# Side-chain swaps in a minibinder against a GIY-YIG nuclease family protein

The target was a GIY-YIG nuclease family protein from Bacteroidota.

Target sequence: MEHYYVYIIQSEVDGSFYKGFTTDYLKRLAAHNAGLFTYTSRKIPWKLVYVEELPSTKEALQKEWM

Starting binder sequence: MSKEIIKKLEDLYDELQEKEIEKAEKKGVSKEEIAIFLLDAALKKLIKKGAEYSPEAAEFLKEVLKITKRLDKKIIKIAKEQKQ

Modelled complex:
């Protein structure tokens, strides 16, 4: 079962915030810090300041069980 | 909804956010306002593109938007704590 996350990272260079969603927030953070994306590569390093799991299939099933 | 579609949406969101960030930095918008406005604007555009892939993609992104709107308060809180 896939779990999705919303994450917030902050640049340690200038304090800029950046948000995204992903299935693996540690891997996505590492990709940002590896310079794989145009914008975030300019402000490496980034730190994870918040992560939240989306209402997964589990929570959705409880609310809209059909 | 395939994992390939979600991965494409993840990458497209990064592209859309990049454009919004560049505009905002040129105007001197605060880092907090960039993160808040950027998420709302870029994600709303992404929902429209997600609907082109499937209704399920659009619904997934609407859930993401719901969470990210709540997180705007977290960004403000983090920024206030760092100023103290």

All structures, and all gains, losses and neutral effects, were computed rather than measured.

## 1. I21S/L39I

Binder I21 (helix 1) touched target Y18 and Y39, and binder loop residue L39 touched target K19. Introduced together, I21S/L39I was predicted to be neutral for binding, so the starting design remained the parent sequence. Serine kept only target Y39, while isoleucine still met K19. The contact lost by serine appeared dispensable.

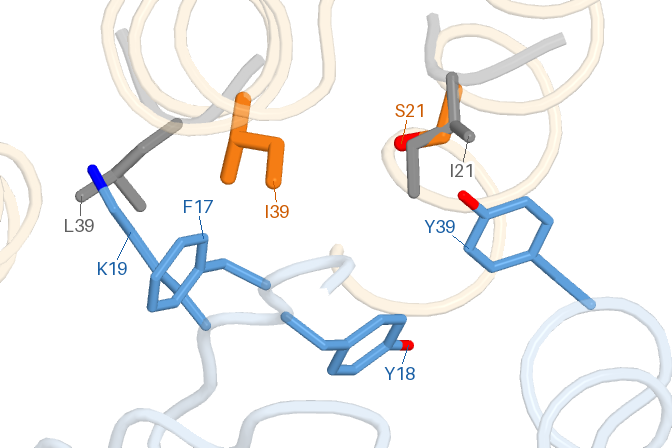
I21S/L39I near target Y18, K19 and Y39, with old side chains gray, new ones orange and target residues blue. In every panel, a dashed line is a polar contact in that particular model; a bond that most other predictions lack is treated as absent in the text.

## 2. E22D

Binder E22 (helix 1) formed a salt bridge with target R42. Once E22D was made, the modelled interaction was preserved, and the parent sequence stood. Aspartate retained the bridge, suggesting that the shorter acid had sufficient reach.

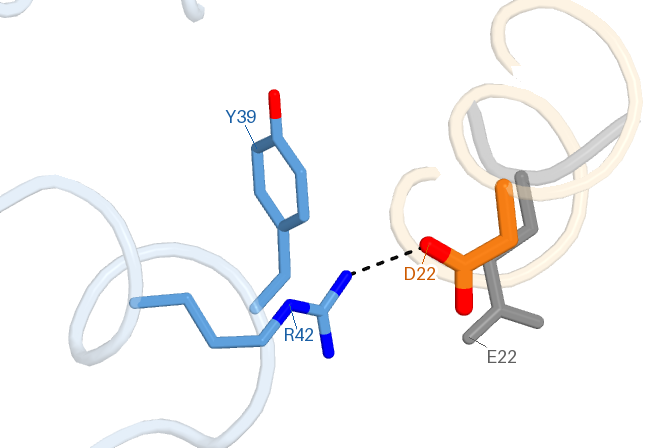
E22D beside target Y39 and R42.

## 3. E32M

Binder E32 (helix 2) grazed target F17. E32M essentially left predicted binding as it was and was not adopted. Methionine settled against F17, but losses elsewhere, including binder E22's salt bridge, may have offset this.

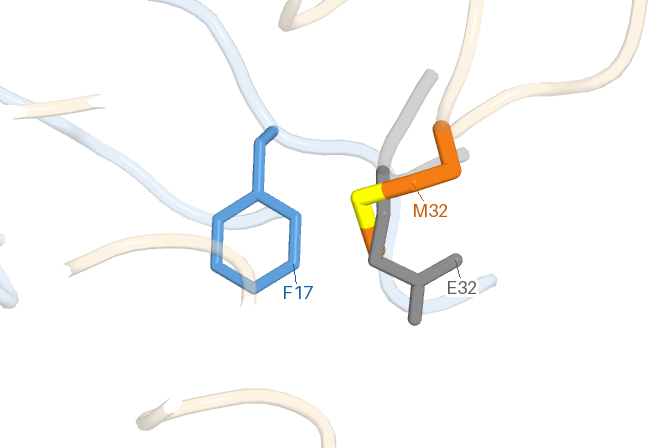
E32M beside target F17.

## 4. D11W/L61I

Binder D11 (helix 1) paired with target R28, and binder L61 (helix 4) touched target F21. With D11W/L61I present, the computed hold on the target stayed level, and neither swap was kept. Tryptophan exchanged the salt bridge for packing against target F37, possibly an even trade, while isoleucine retained F21.

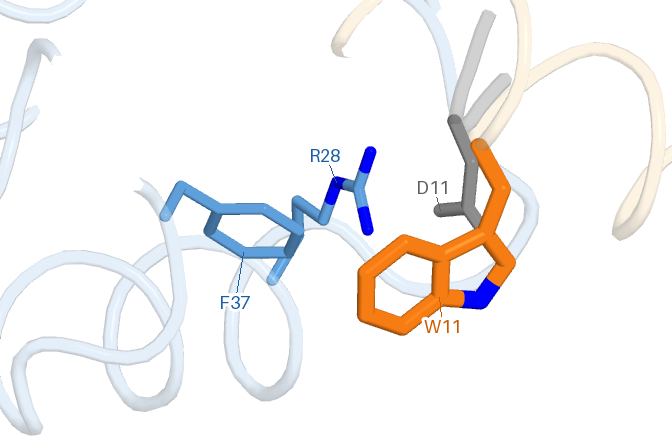
D11W near target R28 and F37.

## 5. L39D/K74I

Binder loop residue L39 lay against target K19, and binder K74 (helix 4) against target Y50. In this binder, L39D/K74I was a predicted improvement and entered the parent sequence. Aspartate made no stable target contact, whereas isoleucine reached both I8 and Y50. Better coverage of this hydrophobic patch was a plausible cause, although neither swap was tested alone.

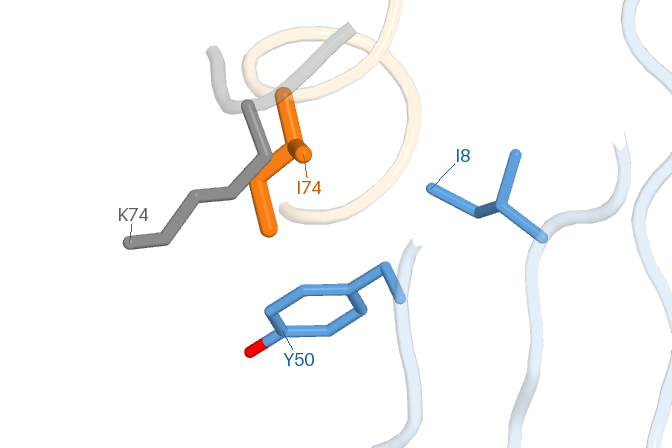
K74I beside target I8 and Y50.

## 6. T68A/L71Y

In binder helix 4, T68 brushed target K19, and L71 contacted target V6, I8, K19 and Y50. Once T68A/L71Y was made, the modelled interaction was undermined, and the mutant was dropped. Alanine had no lasting contact, tyrosine lost Y50, and binder D72 lost its bridge to K19. The larger, more polar ring may have fitted the patch poorly.

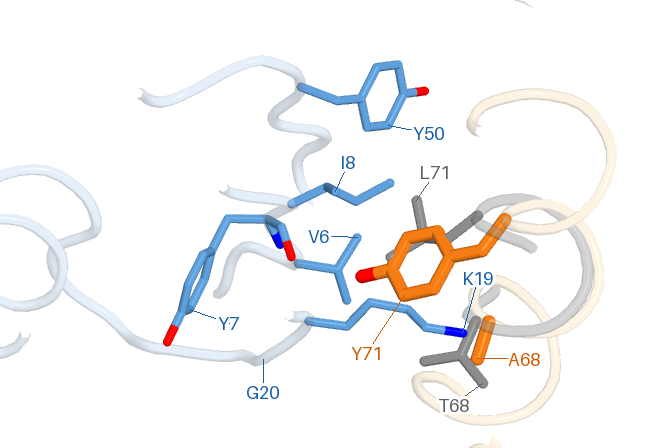
T68A/L71Y near target V6, I8, K19 and Y50.

## 7. Y13G/F60W

Binder Y13 (helix 1) covered target G20 and F21, and binder F60 (helix 4) met target Y4, F21 and L54. The effect of Y13G/F60W was to reduce predicted binding, and it was discarded. Tryptophan kept the same partners, but glycine held none. Lost aromatic packing and glycine's low helix propensity were likely contributors.

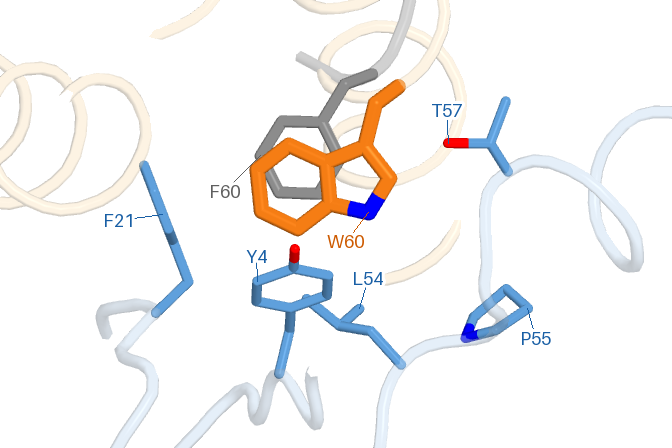
F60W among target Y4, F21 and L54.

## 8. D14L

Binder D14 (helix 1) hydrogen-bonded to target Y18 and formed a salt bridge with R28. With D14L present, the computed hold loosened, so aspartate stayed. Leucine rested against target Y18 and F37, which apparently did not repay the lost polar bonds.

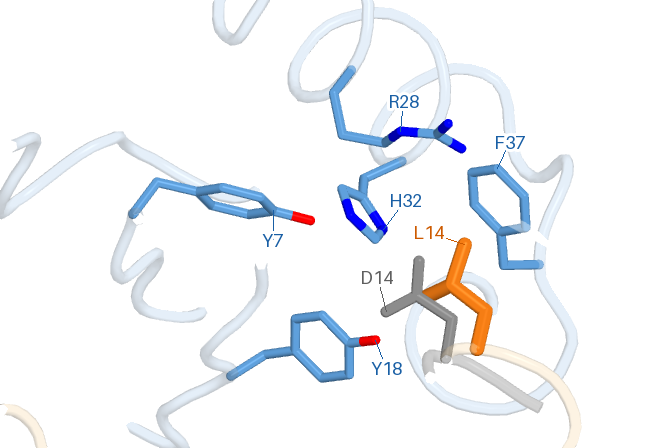
D14L near target Y18, R28 and F37.

## 9. E63I/T68S

In binder helix 4, E63 lacked a stable target contact and T68 only skimmed target K19. Introduced together, E63I/T68S improved predicted binding and was carried forward. Isoleucine met target A60, and serine hydrogen-bonded to K19. Either the added nonpolar contact or the better-placed hydroxyl could have produced the gain.

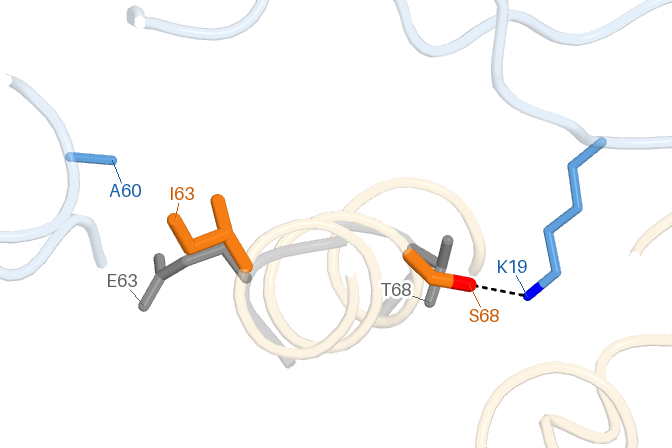
E63I/T68S beside target K19 and A60.

## 10. D14E/I75N

Binder D14 engaged target Y18, R28 and F37, while binder I75 (helix 4) touched target I8 and F17. Once D14E/I75N was made, the modelled interaction was severely weakened, and the mutant was rejected. Glutamate kept its partners and added a hydrogen bond to target Y7, and asparagine stayed against I8 and F17. Burying a polar amide may have been costly, but strain from the longer acid could not be excluded.

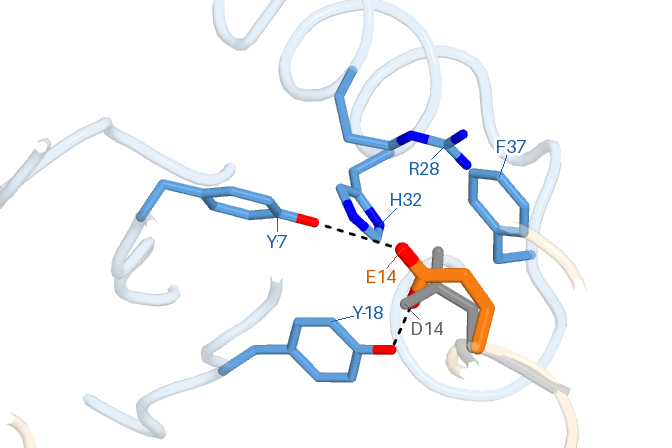
D14E among target Y7, Y18, R28 and F37.

## 11. E18A

Binder E18 (helix 1) lay against target F37, T38 and Y39 and hydrogen-bonded to the T38 backbone. What E18A did was boost predicted binding, and it joined the parent sequence. Alanine retained T38 and Y39, and binder I63 gained target P55. The local contacts did not explain the gain, though alanine perhaps avoided the cost of partly burying a charge.

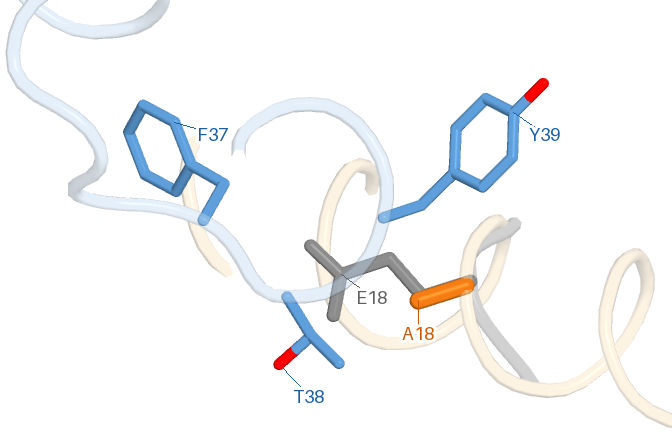
E18A beside target F37, T38 and Y39.

## 12. Y13H/D14L

In binder helix 1, Y13 covered target G20 and F21, and D14 bonded to target Y18 and R28. With Y13H/D14L present, the computed hold loosened sharply, and neither swap was retained. Histidine kept only F21, while leucine touched target Y18, H32 and F37 without polar bonds. Removal of the carboxylate probably contributed.

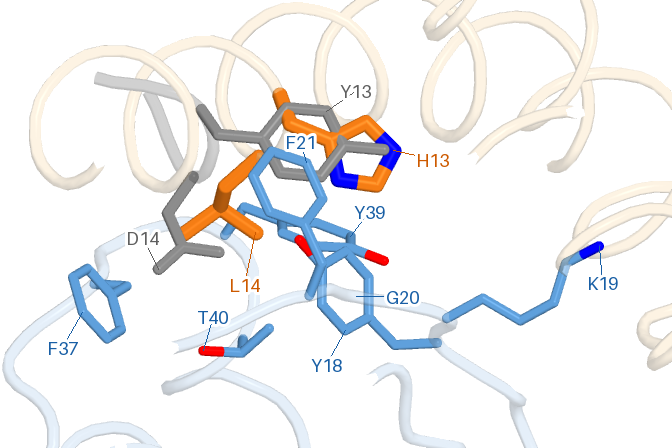
Y13H/D14L near target Y18, G20, F21 and F37.

## 13. D14L

Binder D14, still bonded to target Y18 and R28, was next replaced alone. Introduced into the updated parent sequence, D14L was a large predicted setback and was again rejected. Leucine contacted target Y18, H32, F37, Y39 and T40, yet this broad packing seemed no substitute for the hydrogen bond and salt bridge. A large loss thus did not require Y13H.

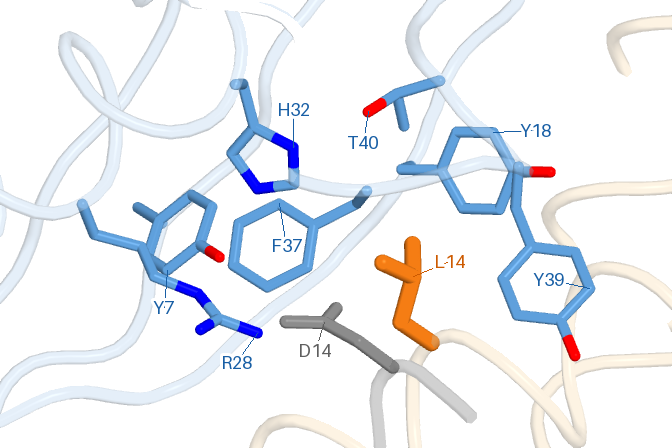
D14L among target Y18, R28, H32, F37, Y39 and T40.

## 14. L38A

Binder loop residue L38 had no persistent target contact. Once L38A was made, the modelled interaction weakened, so leucine was kept. Alanine likewise had no partner, leaving no direct explanation. Binder I6 and E10 both lost target T23, so leucine may have helped position the binder's helices.

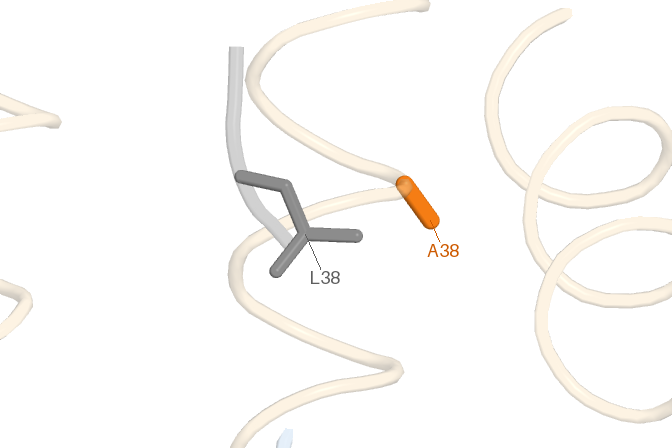
L38A with the old binder superposed on the new pose and no target residue near enough to draw.

## 15. I67P/D72S

In binder helix 4, I67 touched target V6 and L54, and D72 formed a salt bridge with target K19. I67P/D72S greatly reduced predicted binding and was set aside. Proline kept only V6, and serine replaced the bridge with a hydrogen bond. Helix distortion by proline and the lost charge pair were both plausible causes.

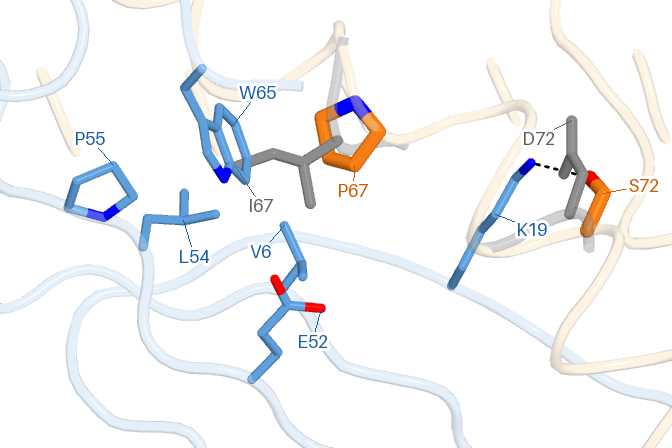
I67P/D72S near target V6, K19 and L54.

## 16. E10Q/S68I

Binder E10 (helix 1) touched target F21, hydrogen-bonded to T22 and T23, and paired with R28, while binder S68 hydrogen-bonded to target K19. With E10Q/S68I present, the computed hold slackened, and the parent sequence stood. Glutamine bonded to the F21 backbone and merely rested against R28, and isoleucine contacted target V6, K19, G20 and F21. The new packing apparently did not compensate for the polar bonds lost at both sites.

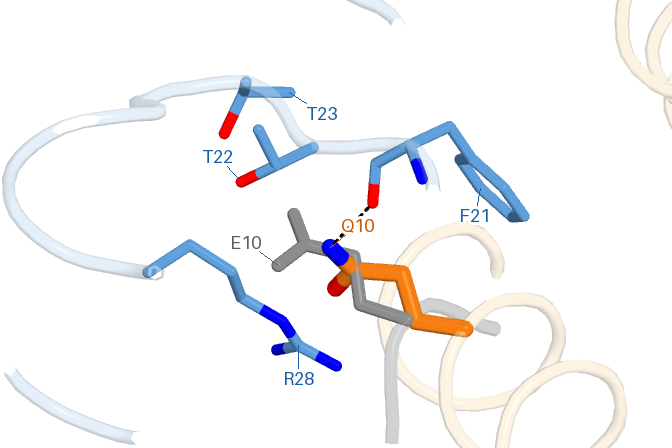
E10Q beside target F21, T22, T23 and R28.

## 17. E10K/Q17L

In binder helix 1, E10 paired with target R28, and Q17 touched target Y18. In this binder, E10K/Q17L was a major setback for predicted binding and was discarded. Leucine retained Y18, while lysine hydrogen-bonded to target T23 but brought a positive charge close to R28. Turning attraction into repulsion was the likeliest cause, although it was not isolated.

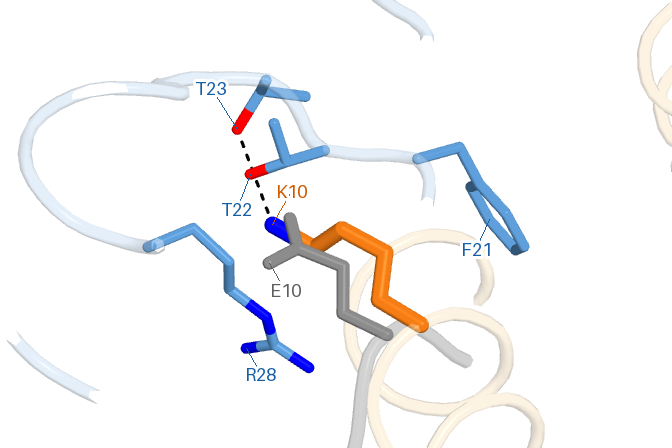
E10K beside target F21, T22, T23 and R28.

## 18. L71F/D72L

In binder helix 4, L71 contacted target V6, I8, K19 and Y50, and D72 paired with target K19. Once L71F/D72L was made, the modelled interaction was badly undermined, and the mutant was dropped. Phenylalanine kept the same partners, but leucine had none, and binder D40 also lost its bridge to K19. Loss of these charge pairs probably mattered, perhaps alongside crowding by the ring.

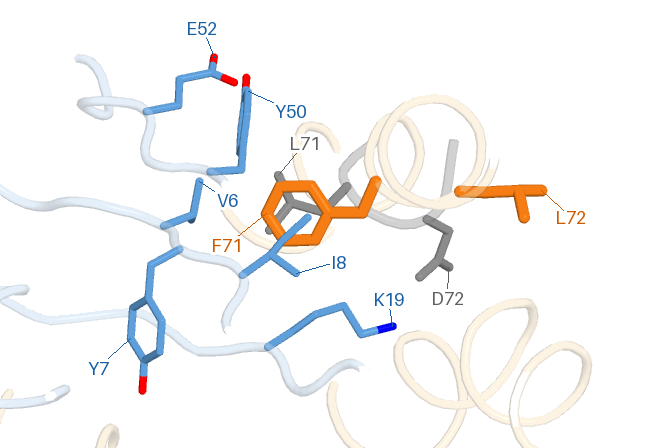
L71F/D72L near target V6, I8, K19 and Y50.

## Final design and target preferences

The best design came from mutant 11 and carried E18A/L39D/E63I/T68S/K74I. It was predicted to bind far better than the start, with a confidently modelled interface.

Final binder sequence: MSKEIIKKLEDLYDELQAKEIEKAEKKGVSKEEIAIFLDDAALKKLIKKGAEYSPEAAEFLKIVLKISKRLDKIIIKIAKEQKQ

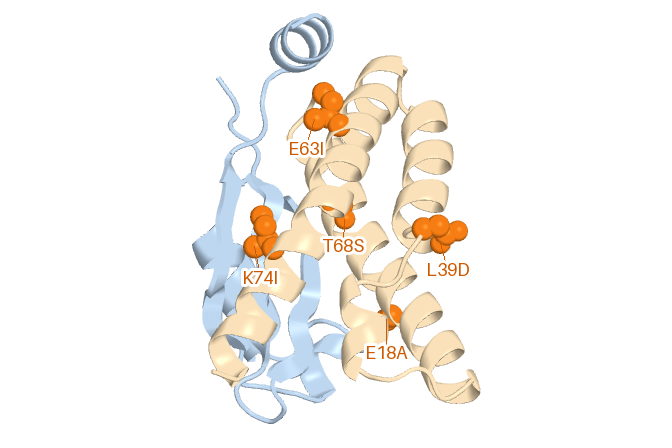
The final complex, with the target pale blue, the binder pale orange and side chains differing from the start as orange spheres.

In binder helix 1, the predictions favored acidic E10 and D14 facing target R28, aromatic Y13 over target G20 and F21, and small A18 against target T38 and Y39. In helix 4, they favored aliphatic residues at 63, 67, 71, 74 and 75 along the target surface formed by A60, L54, V6, I8, Y50 and F17. Target K19 was best served by polar binder partners: S68, D72 and the loop residue D40.

The predictions disfavored leucine at binder position 14 and trimming of binder L38, each tested alone. Paired swaps also argued, less directly, against neutralizing or reversing the acid at 10, removing the acid at 72, shrinking residue 13, or placing proline at 67, an aromatic ring at 71 or a polar residue at 75.